The surface this binder covers, on a rhodanese domain-containing protein from a Porticoccaceae bacterium, is a patch of helical hydrophobic and aromatic side chains bordered by charged residues, several of them in loops. The binder is a 64-residue minibinder that lays two helices across it. All structures and outcomes here come from computational prediction, and real binding may differ.

Target sequence: MDYLNLENLKLLSSHLKIIDLRHPNEASSLRINQKNIEVLSIPYYLLKTNLSNLNKETHYALYCKDGIMSRLQAGILKDKGFTKISVIRDLSEQT

Starting binder: PSEEEIRELKRDIINAKRTIRRIKRYIREEESPEIVEYRKENLMLAMRLLAELKRELAEAEAQQ

Predicted starting complex, target first:
Amino acid sequence: MDYLNLENLKLLSSHLKIIDLRHPNEASSLRINQKNIEVLSIPYYLLKTNLSNLNKETHYALYCKDGIMSRLQAGILKDKGFTKISVIRDLSEQT
Amino acid sequence: PSEEEIRELKRDIINAKRTIRRIKRYIREEESPEIVEYRKENLMLAMRLLAELKRELAEAEAQQ
Repeated sequence: MDYLNLENLKLLSSHLKIIDLRHPNEASSLRINQKNIEVLSIPYYLLKTNLSNLNKETHYALYCKDGIMSRLQAGILKDKGFTKISVIRDLSEQT
Repeated sequence: PSEEEIRELKRDIINAKRTIRRIKRYIREEESPEIVEYRKENLMLAMRLLAELKRELAEAEAQQ
């Protein structure tokens, strides 16, 4: 499993997109302002219905608060043929 | 295994247990059968992850 923190995100940003897996309540209060990185808000329970909208050649970094759901969804995406999947462990910009 | 690795495993176990409780609550409250089924799939994966983390922690502590 490829884990990313904030420094790694800045280094790998060229075609990296973030998928925010959190519930809409948490996503609406989301404070992710990673410059030059697109953030897709797709709650984990809608990921399956959105798979056809995702590009298997794109590097996706999955985010949730504690990293558990991101690890689960990363496994599902890899089983579906996504080969460039990472999990974000730390977005502590606000400290 | 390092002290940091063991600490990470313990944190992951706590978070996995919290995630399992949250998914169970969402299943109980959800009316859509399709969403319920997807949440049940995630619950099963989360329970498997918890078991794997507990096994890894036990092995790591036995080697300390």

At the start, the binder's first helix runs over the target's Ile68 and Met69 and forms salt bridges with its Arg71 and Arg89. The second helix covers the target's Tyr44, Tyr45, Leu72 and Ile76. Each round edits the incumbent, the best design so far, and is judged against it.

Round 1 makes the edit A16F in the first helix, where the alanine only grazes the target's Ile68. The modelled interaction is essentially unchanged. Phenylalanine rests against Ile68 and the binder's Ala46 meets the target's Leu72, but the binder's Asn15 loses the target's Asp66. The gains and the loss may cancel, and the edit is not kept.

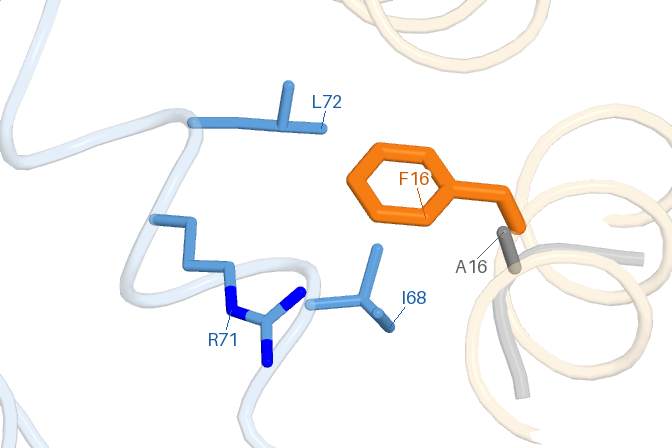
A16F beside the target's Ile68, Arg71 and Leu72, with the old side chain in gray, the new one in orange and target residues in blue. Here and below, any dashes link polar atoms that lie close in one sampled model; the discussion ignores those that don't recur across predictions.

Round 2 tries I23S, replacing a first-helix isoleucine that lies against the target's Met69. The variant performs about as well as the incumbent in silico. Serine hardly reaches Met69, but the binder's Asn42 now does, and its Ala16 meets the target's Ile68. Other residues seem able to compensate. Ile23 stays.

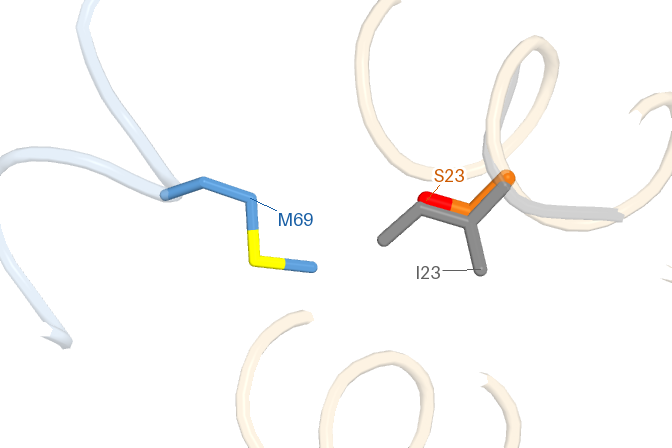
I23S near the target's Met69, with the old binder laid onto the new pose.

In round 3, L49Y alters a second-helix leucine that contacts the target's Ile68 and Leu72. This design is expected to be a stronger binder and becomes the incumbent. Tyrosine keeps both partners, and its broad ring probably covers them more fully. The rest of the interface adjusts: the binder's Ala16 and Thr19 gain the target's Ile68 and Met69, and its Arg18 pairs with the target's Asp66. Some contacts lapse, including that of the binder's Ile23 with Met69.

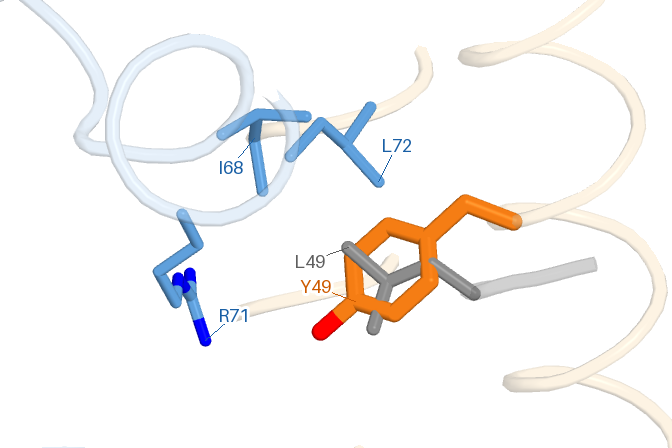
L49Y with the target's Ile68, Arg71 and Leu72.

Round 4 brings A46R to the second helix, at an alanine that just brushes the target's Leu72. The modelled interaction gets much weaker, and no reliable bound arrangement emerges. With no contacts to read, we can only infer that a long, charged side chain fits badly so close to the hydrophobic patch. The edit is dropped.

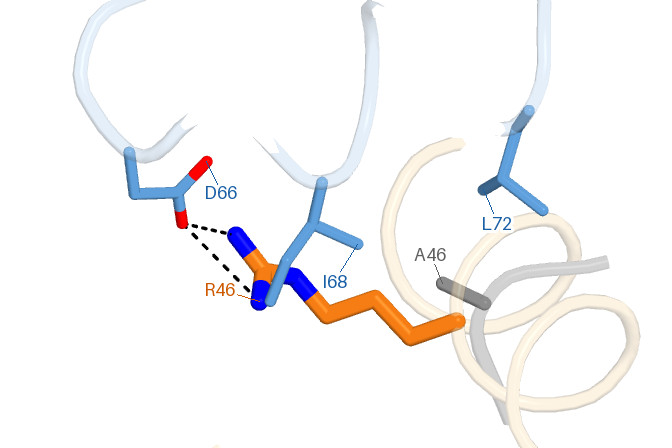
A46R with the target's Asp66, Ile68 and Leu72.

The edit in round 5 is D12V, at a first-helix aspartate that forms a salt bridge with the target's Arg71. The variant underperforms badly in silico and is discarded. Valine cannot pair with arginine and only skims the target's Ile68. Distant contacts also go, including a hydrogen bond from the binder's Tyr26 to the target's Glu26, which suggests that the salt bridge helps position the whole binder.

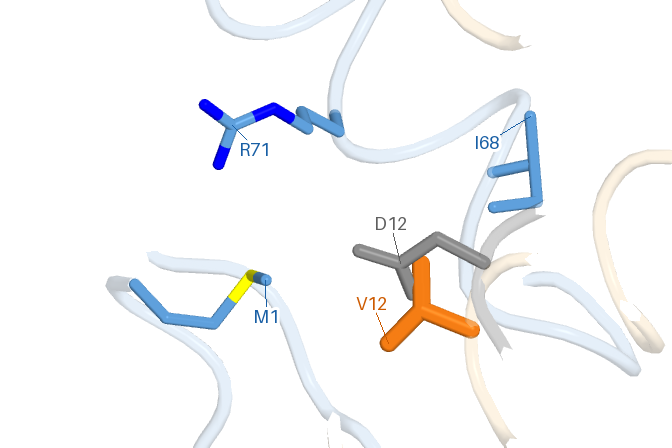
D12V with the target's Met1, Ile68 and Arg71.

Round 6 tests L45F, where the second-helix leucine is now in only marginal contact with the target's Leu72 and Ile76. A far weaker binder is expected, so leucine stays. The prediction cannot settle on a placement for the variant. A light contact need not mean spare room, and the rigid ring may simply not fit.

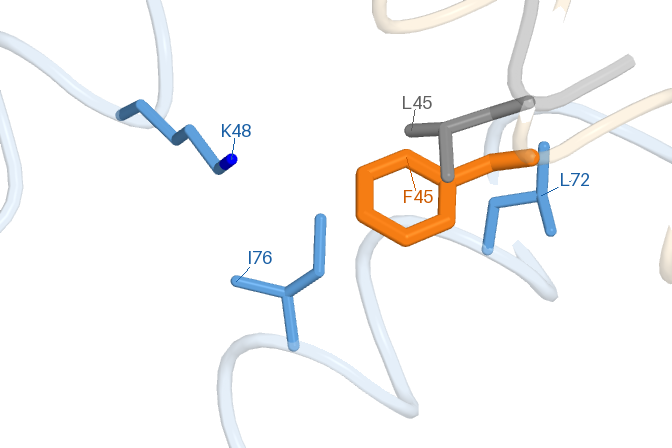
L45F with the target's Lys48, Leu72 and Ile76.

Round 7 turns to E41Q, at a second-helix glutamate that forms a salt bridge with the target's Lys48. The modelled interaction weakens sharply, and the edit is rejected. The binder's position on the target becomes uncertain. Glutamine has nearly the shape of glutamate without its charge, so the charge is probably what matters.

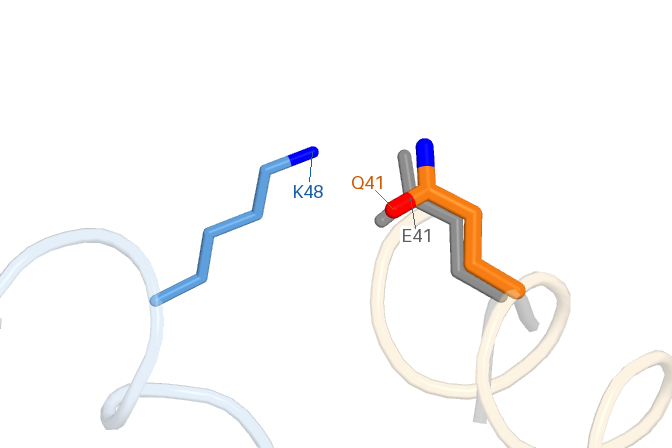
E41Q beside the target's Lys48.

Round 8 makes I23M, at an isoleucine that in this incumbent leans on the target's Tyr44. In silico, the two designs are about level. The flexible methionine reaches both Tyr44 and the target's Met69, yet the added contact brings no evident benefit. The incumbent stands.

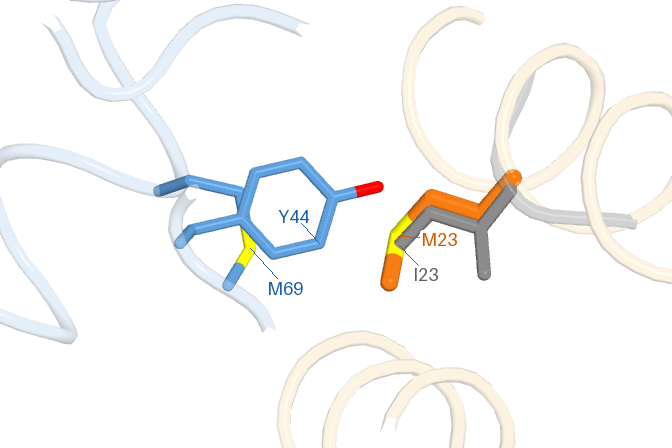
I23M with the target's Tyr44 and Met69.

In round 9, Y49R replaces the tyrosine lying over the target's Ile68 and Leu72. The result is expected to be a much weaker binder, and Tyr49 is retained. No dependable complex is predicted. Leucine and tyrosine both offer this patch a nonpolar surface, whereas arginine would bring a positive charge onto it, near the target's Arg71.

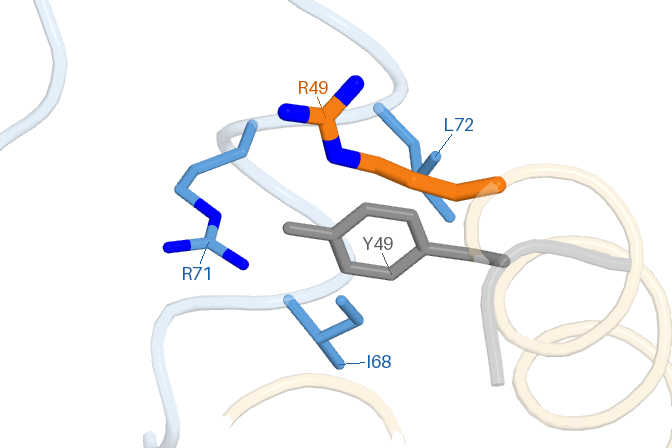
Y49R with the target's Ile68, Arg71 and Leu72.

Round 10 tries E41R, again at the glutamate paired with the target's Lys48. It underperforms the incumbent by a wide margin in silico and is set aside. Once more the binding arrangement is unresolved. Neutralizing and reversing the charge are both costly, which supports the need for an acid opposite Lys48.

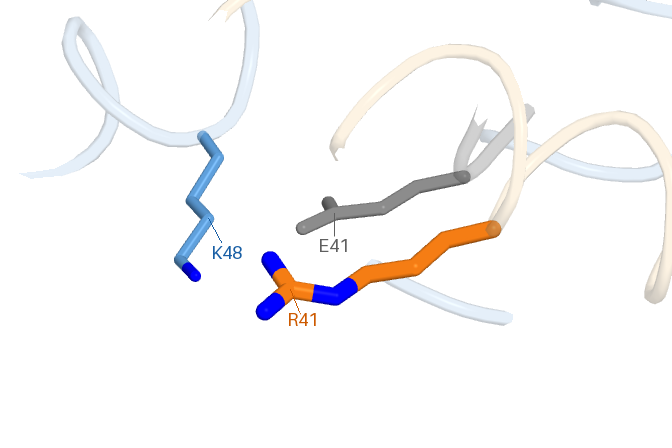
E41R beside the target's Lys48.

Round 11 introduces N15K in the first helix, where asparagine touches the target's Asp66 and Ile68. The modelled interaction gets stronger, and this design takes over as incumbent. Lysine keeps both contacts, though it comes close to the like-charged target Arg71 and the binder's Ala16 loses Ile68. These contacts do not clearly explain the gain. Plausibly the lysine's carbon chain suits Ile68 while its charge suits the nearby target acids, Asp66 and Glu93.

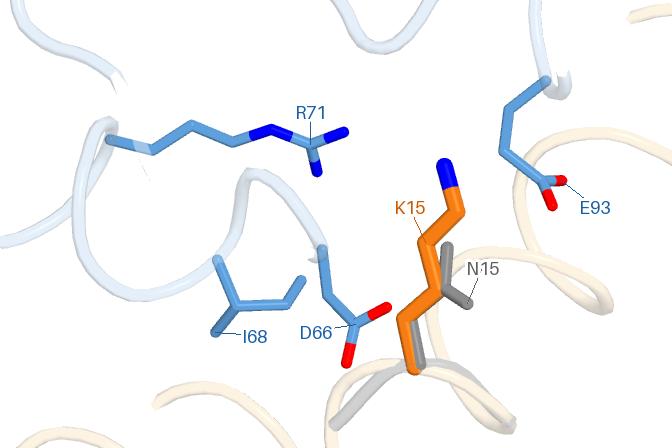
N15K with the target's Asp66, Ile68, Arg71 and Glu93.

Round 12 applies R11V to a first-helix arginine with no lasting contact to the target. Predicted binding is about the same. Valine finds no steady partner either, so the position seems to lie outside the working interface. The edit is not adopted.

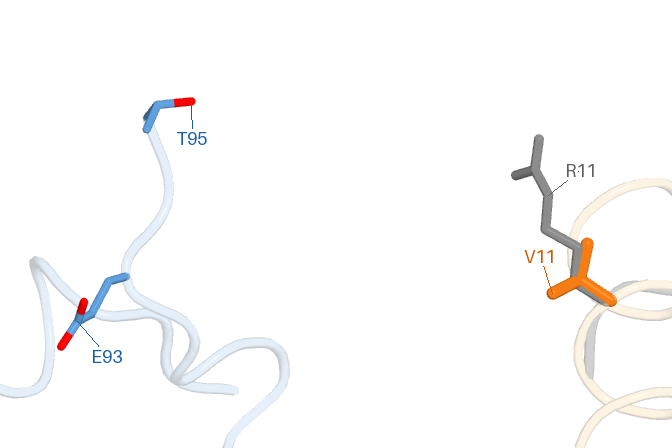
R11V with the target's Glu93 and Thr95.

Round 13 repeats L45F on the current incumbent, where the leucine lightly touches the target's Leu72, Gln73 and Ile76. The variant falls far short of the incumbent in silico and is discarded. As before, it cannot be placed reliably. The same result in a second background strengthens the inference that phenylalanine is too bulky or too rigid here.

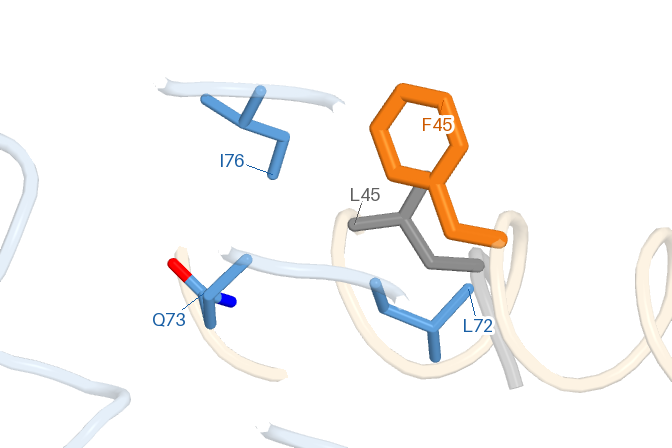
L45F with the target's Leu72, Gln73 and Ile76.

In round 14, R39L changes a second-helix arginine that rests on the target's Tyr45. The modelled interaction gets much stronger, making this the new incumbent. Leucine contacts the target's Tyr44 as well as Tyr45, and a compact nonpolar group probably suits these rings better than a charged one. Elsewhere, the binder's Asn42 reaches Tyr45, its Tyr26 lies against the target's Glu26, and its Arg18 gains a salt bridge with the target's Glu93.

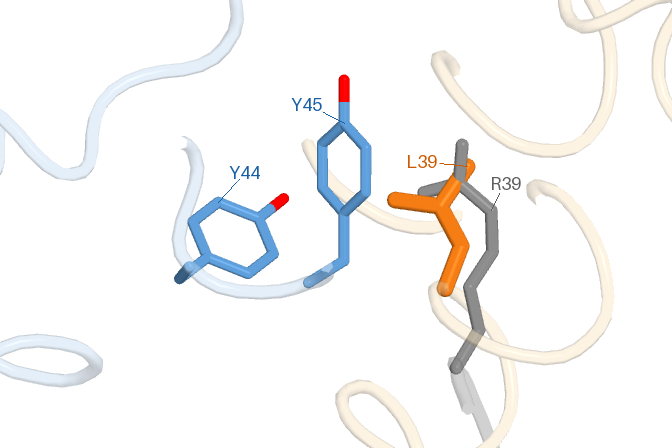
R39L with the target's Tyr44 and Tyr45.

Round 15 tests E8F early in the first helix, where the glutamate now scarcely reaches the target's Arg89. The variant is expected to bind about as well as the incumbent. Phenylalanine makes no stable contact, and the binder's Arg18 loses the target's Glu93 at no clear cost. Position 8 appears peripheral, and the glutamate remains.

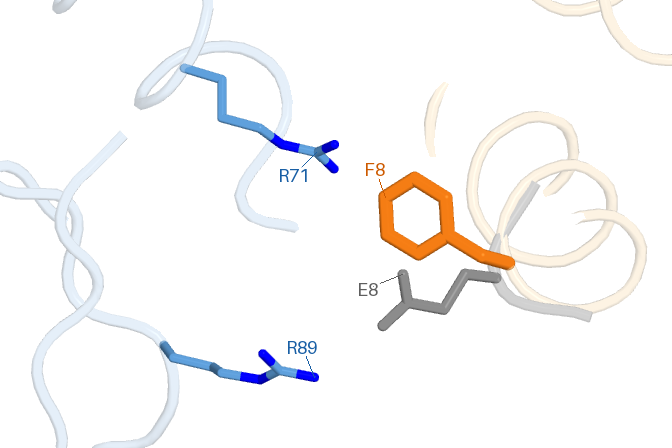
E8F with the target's Arg71 and Arg89.

Round 16 makes L39Q, at the leucine set against the target's Tyr44 and Tyr45. A much weaker binder is expected, so Leu39 is kept. Glutamine touches Tyr44 and hydrogen-bonds to it but gives up Tyr45. The salt bridges from the binder's Asp12 and Arg18 to the target's Arg71 and Glu93 also disappear. Leucine's advantage over both arginine and glutamine suggests that nonpolar contact with both rings is worth more than a hydrogen bond.

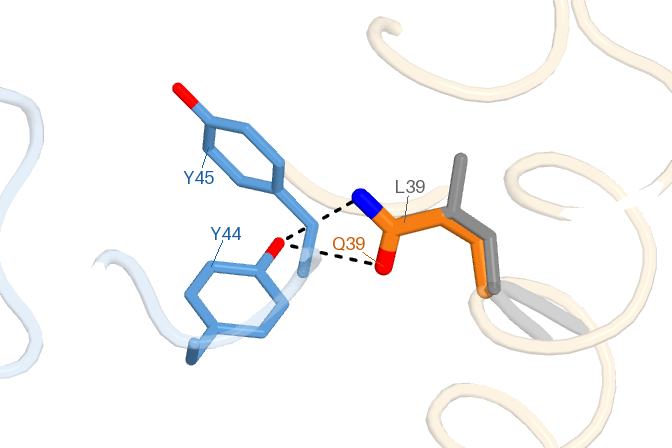
L39Q with the target's Tyr44 and Tyr45, the old binder laid onto the new pose.

Round 17 brings R22Y to the first helix, where arginine forms a salt bridge with the target's Asp66 and lies along its Lys65 despite their like charges. The modelled interaction gets far weaker, and the edit is dropped. Tyrosine holds no steady contact, and the binder's Asp12 and Lys15 lose their salt bridges to the target's Arg71 and Glu93. New contacts from the binder's Ile23 and Tyr38 do not compensate, so Arg22 probably anchors this helix to the target loop.

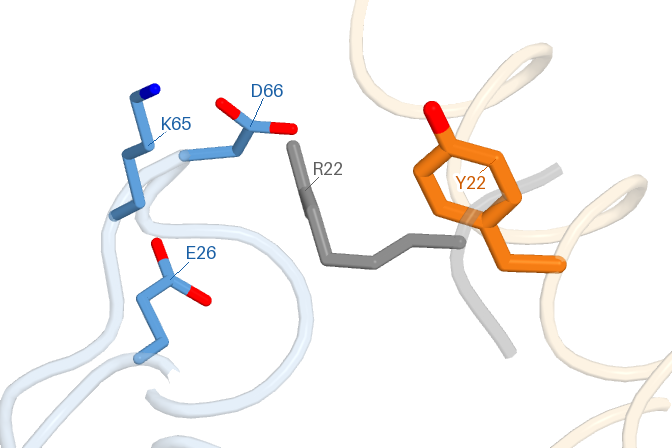
R22Y with the target's Glu26, Lys65 and Asp66.

Round 18 tries I23L, at the isoleucine touching the target's Tyr44. The modelled interaction holds roughly steady, and the incumbent is unchanged. Leucine keeps the Tyr44 contact, while the binder's Lys15 loses its bridge to the target's Glu93. With serine, methionine and leucine all tolerated, position 23 looks permissive.

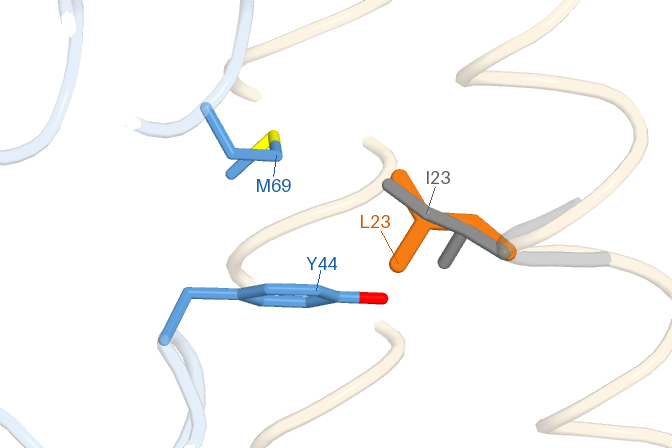
I23L with the target's Tyr44 and Met69.

Round 19 tests R22K, at the arginine that contacts the target's Lys65 and pairs with its Asp66. The variant underperforms heavily in silico and is not kept. Lysine preserves the charge yet finds no lasting partner, and the binder's Arg18 and Tyr26 lose contacts with the target's Glu93 and Glu26. Since neither lysine nor tyrosine substitutes, the site probably depends on arginine's reach and its flat guanidinium group, which can offer several hydrogen bonds to a carboxylate.

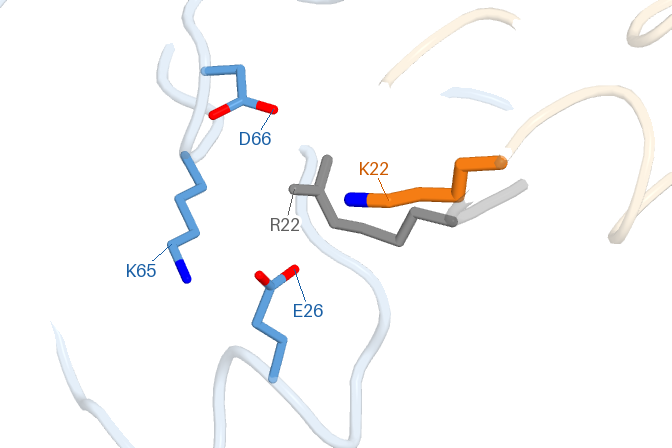
R22K with the target's Glu26, Lys65 and Asp66.

The best design overall is the one from round 14, carrying L49Y+N15K+R39L. It is expected to be a much stronger binder than the starting design, and its interface is predicted with confidence.

Final binder: PSEEEIRELKRDIIKAKRTIRRIKRYIREEESPEIVEYLKENLMLAMRYLAELKRELAEAEAQQ

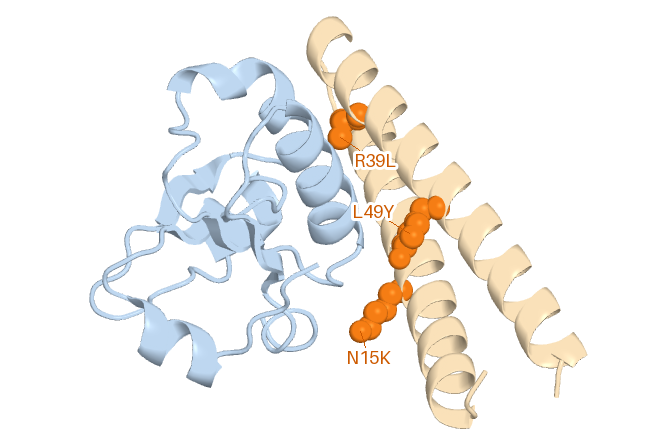
The whole final complex, with the target in pale blue, the binder in pale orange and the side chains that differ from the start as orange spheres.

For this target, the predictions favor nonpolar cover at two sites. Leucine at binder position 39 suits the target's Tyr44 and Tyr45. Tyrosine at position 49 suits the target's Ile68 and Leu72, and in the final model it also hydrogen-bonds to the target's Arg71. The binder's Thr19, Tyr26, Tyr38 and Asn42 fill out the interface, though no edit tests them.

Around these sites, the predictions favor matched charges: the binder's Asp12 opposite the target's Arg71, its Glu41 opposite Lys48, and specifically arginine at position 22 opposite Asp66. Lysine is preferred to asparagine at position 15, near the target's Asp66 and Glu93. Binder positions 8, 11, 16 and 23 tolerate the edits tried but gain nothing clear from them. The changes to avoid, on these predictions, are breaking the salt bridges at 12, 22 and 41, putting arginine or glutamine at 39 or arginine at 49, and crowding the second helix with phenylalanine at 45 or arginine at 46.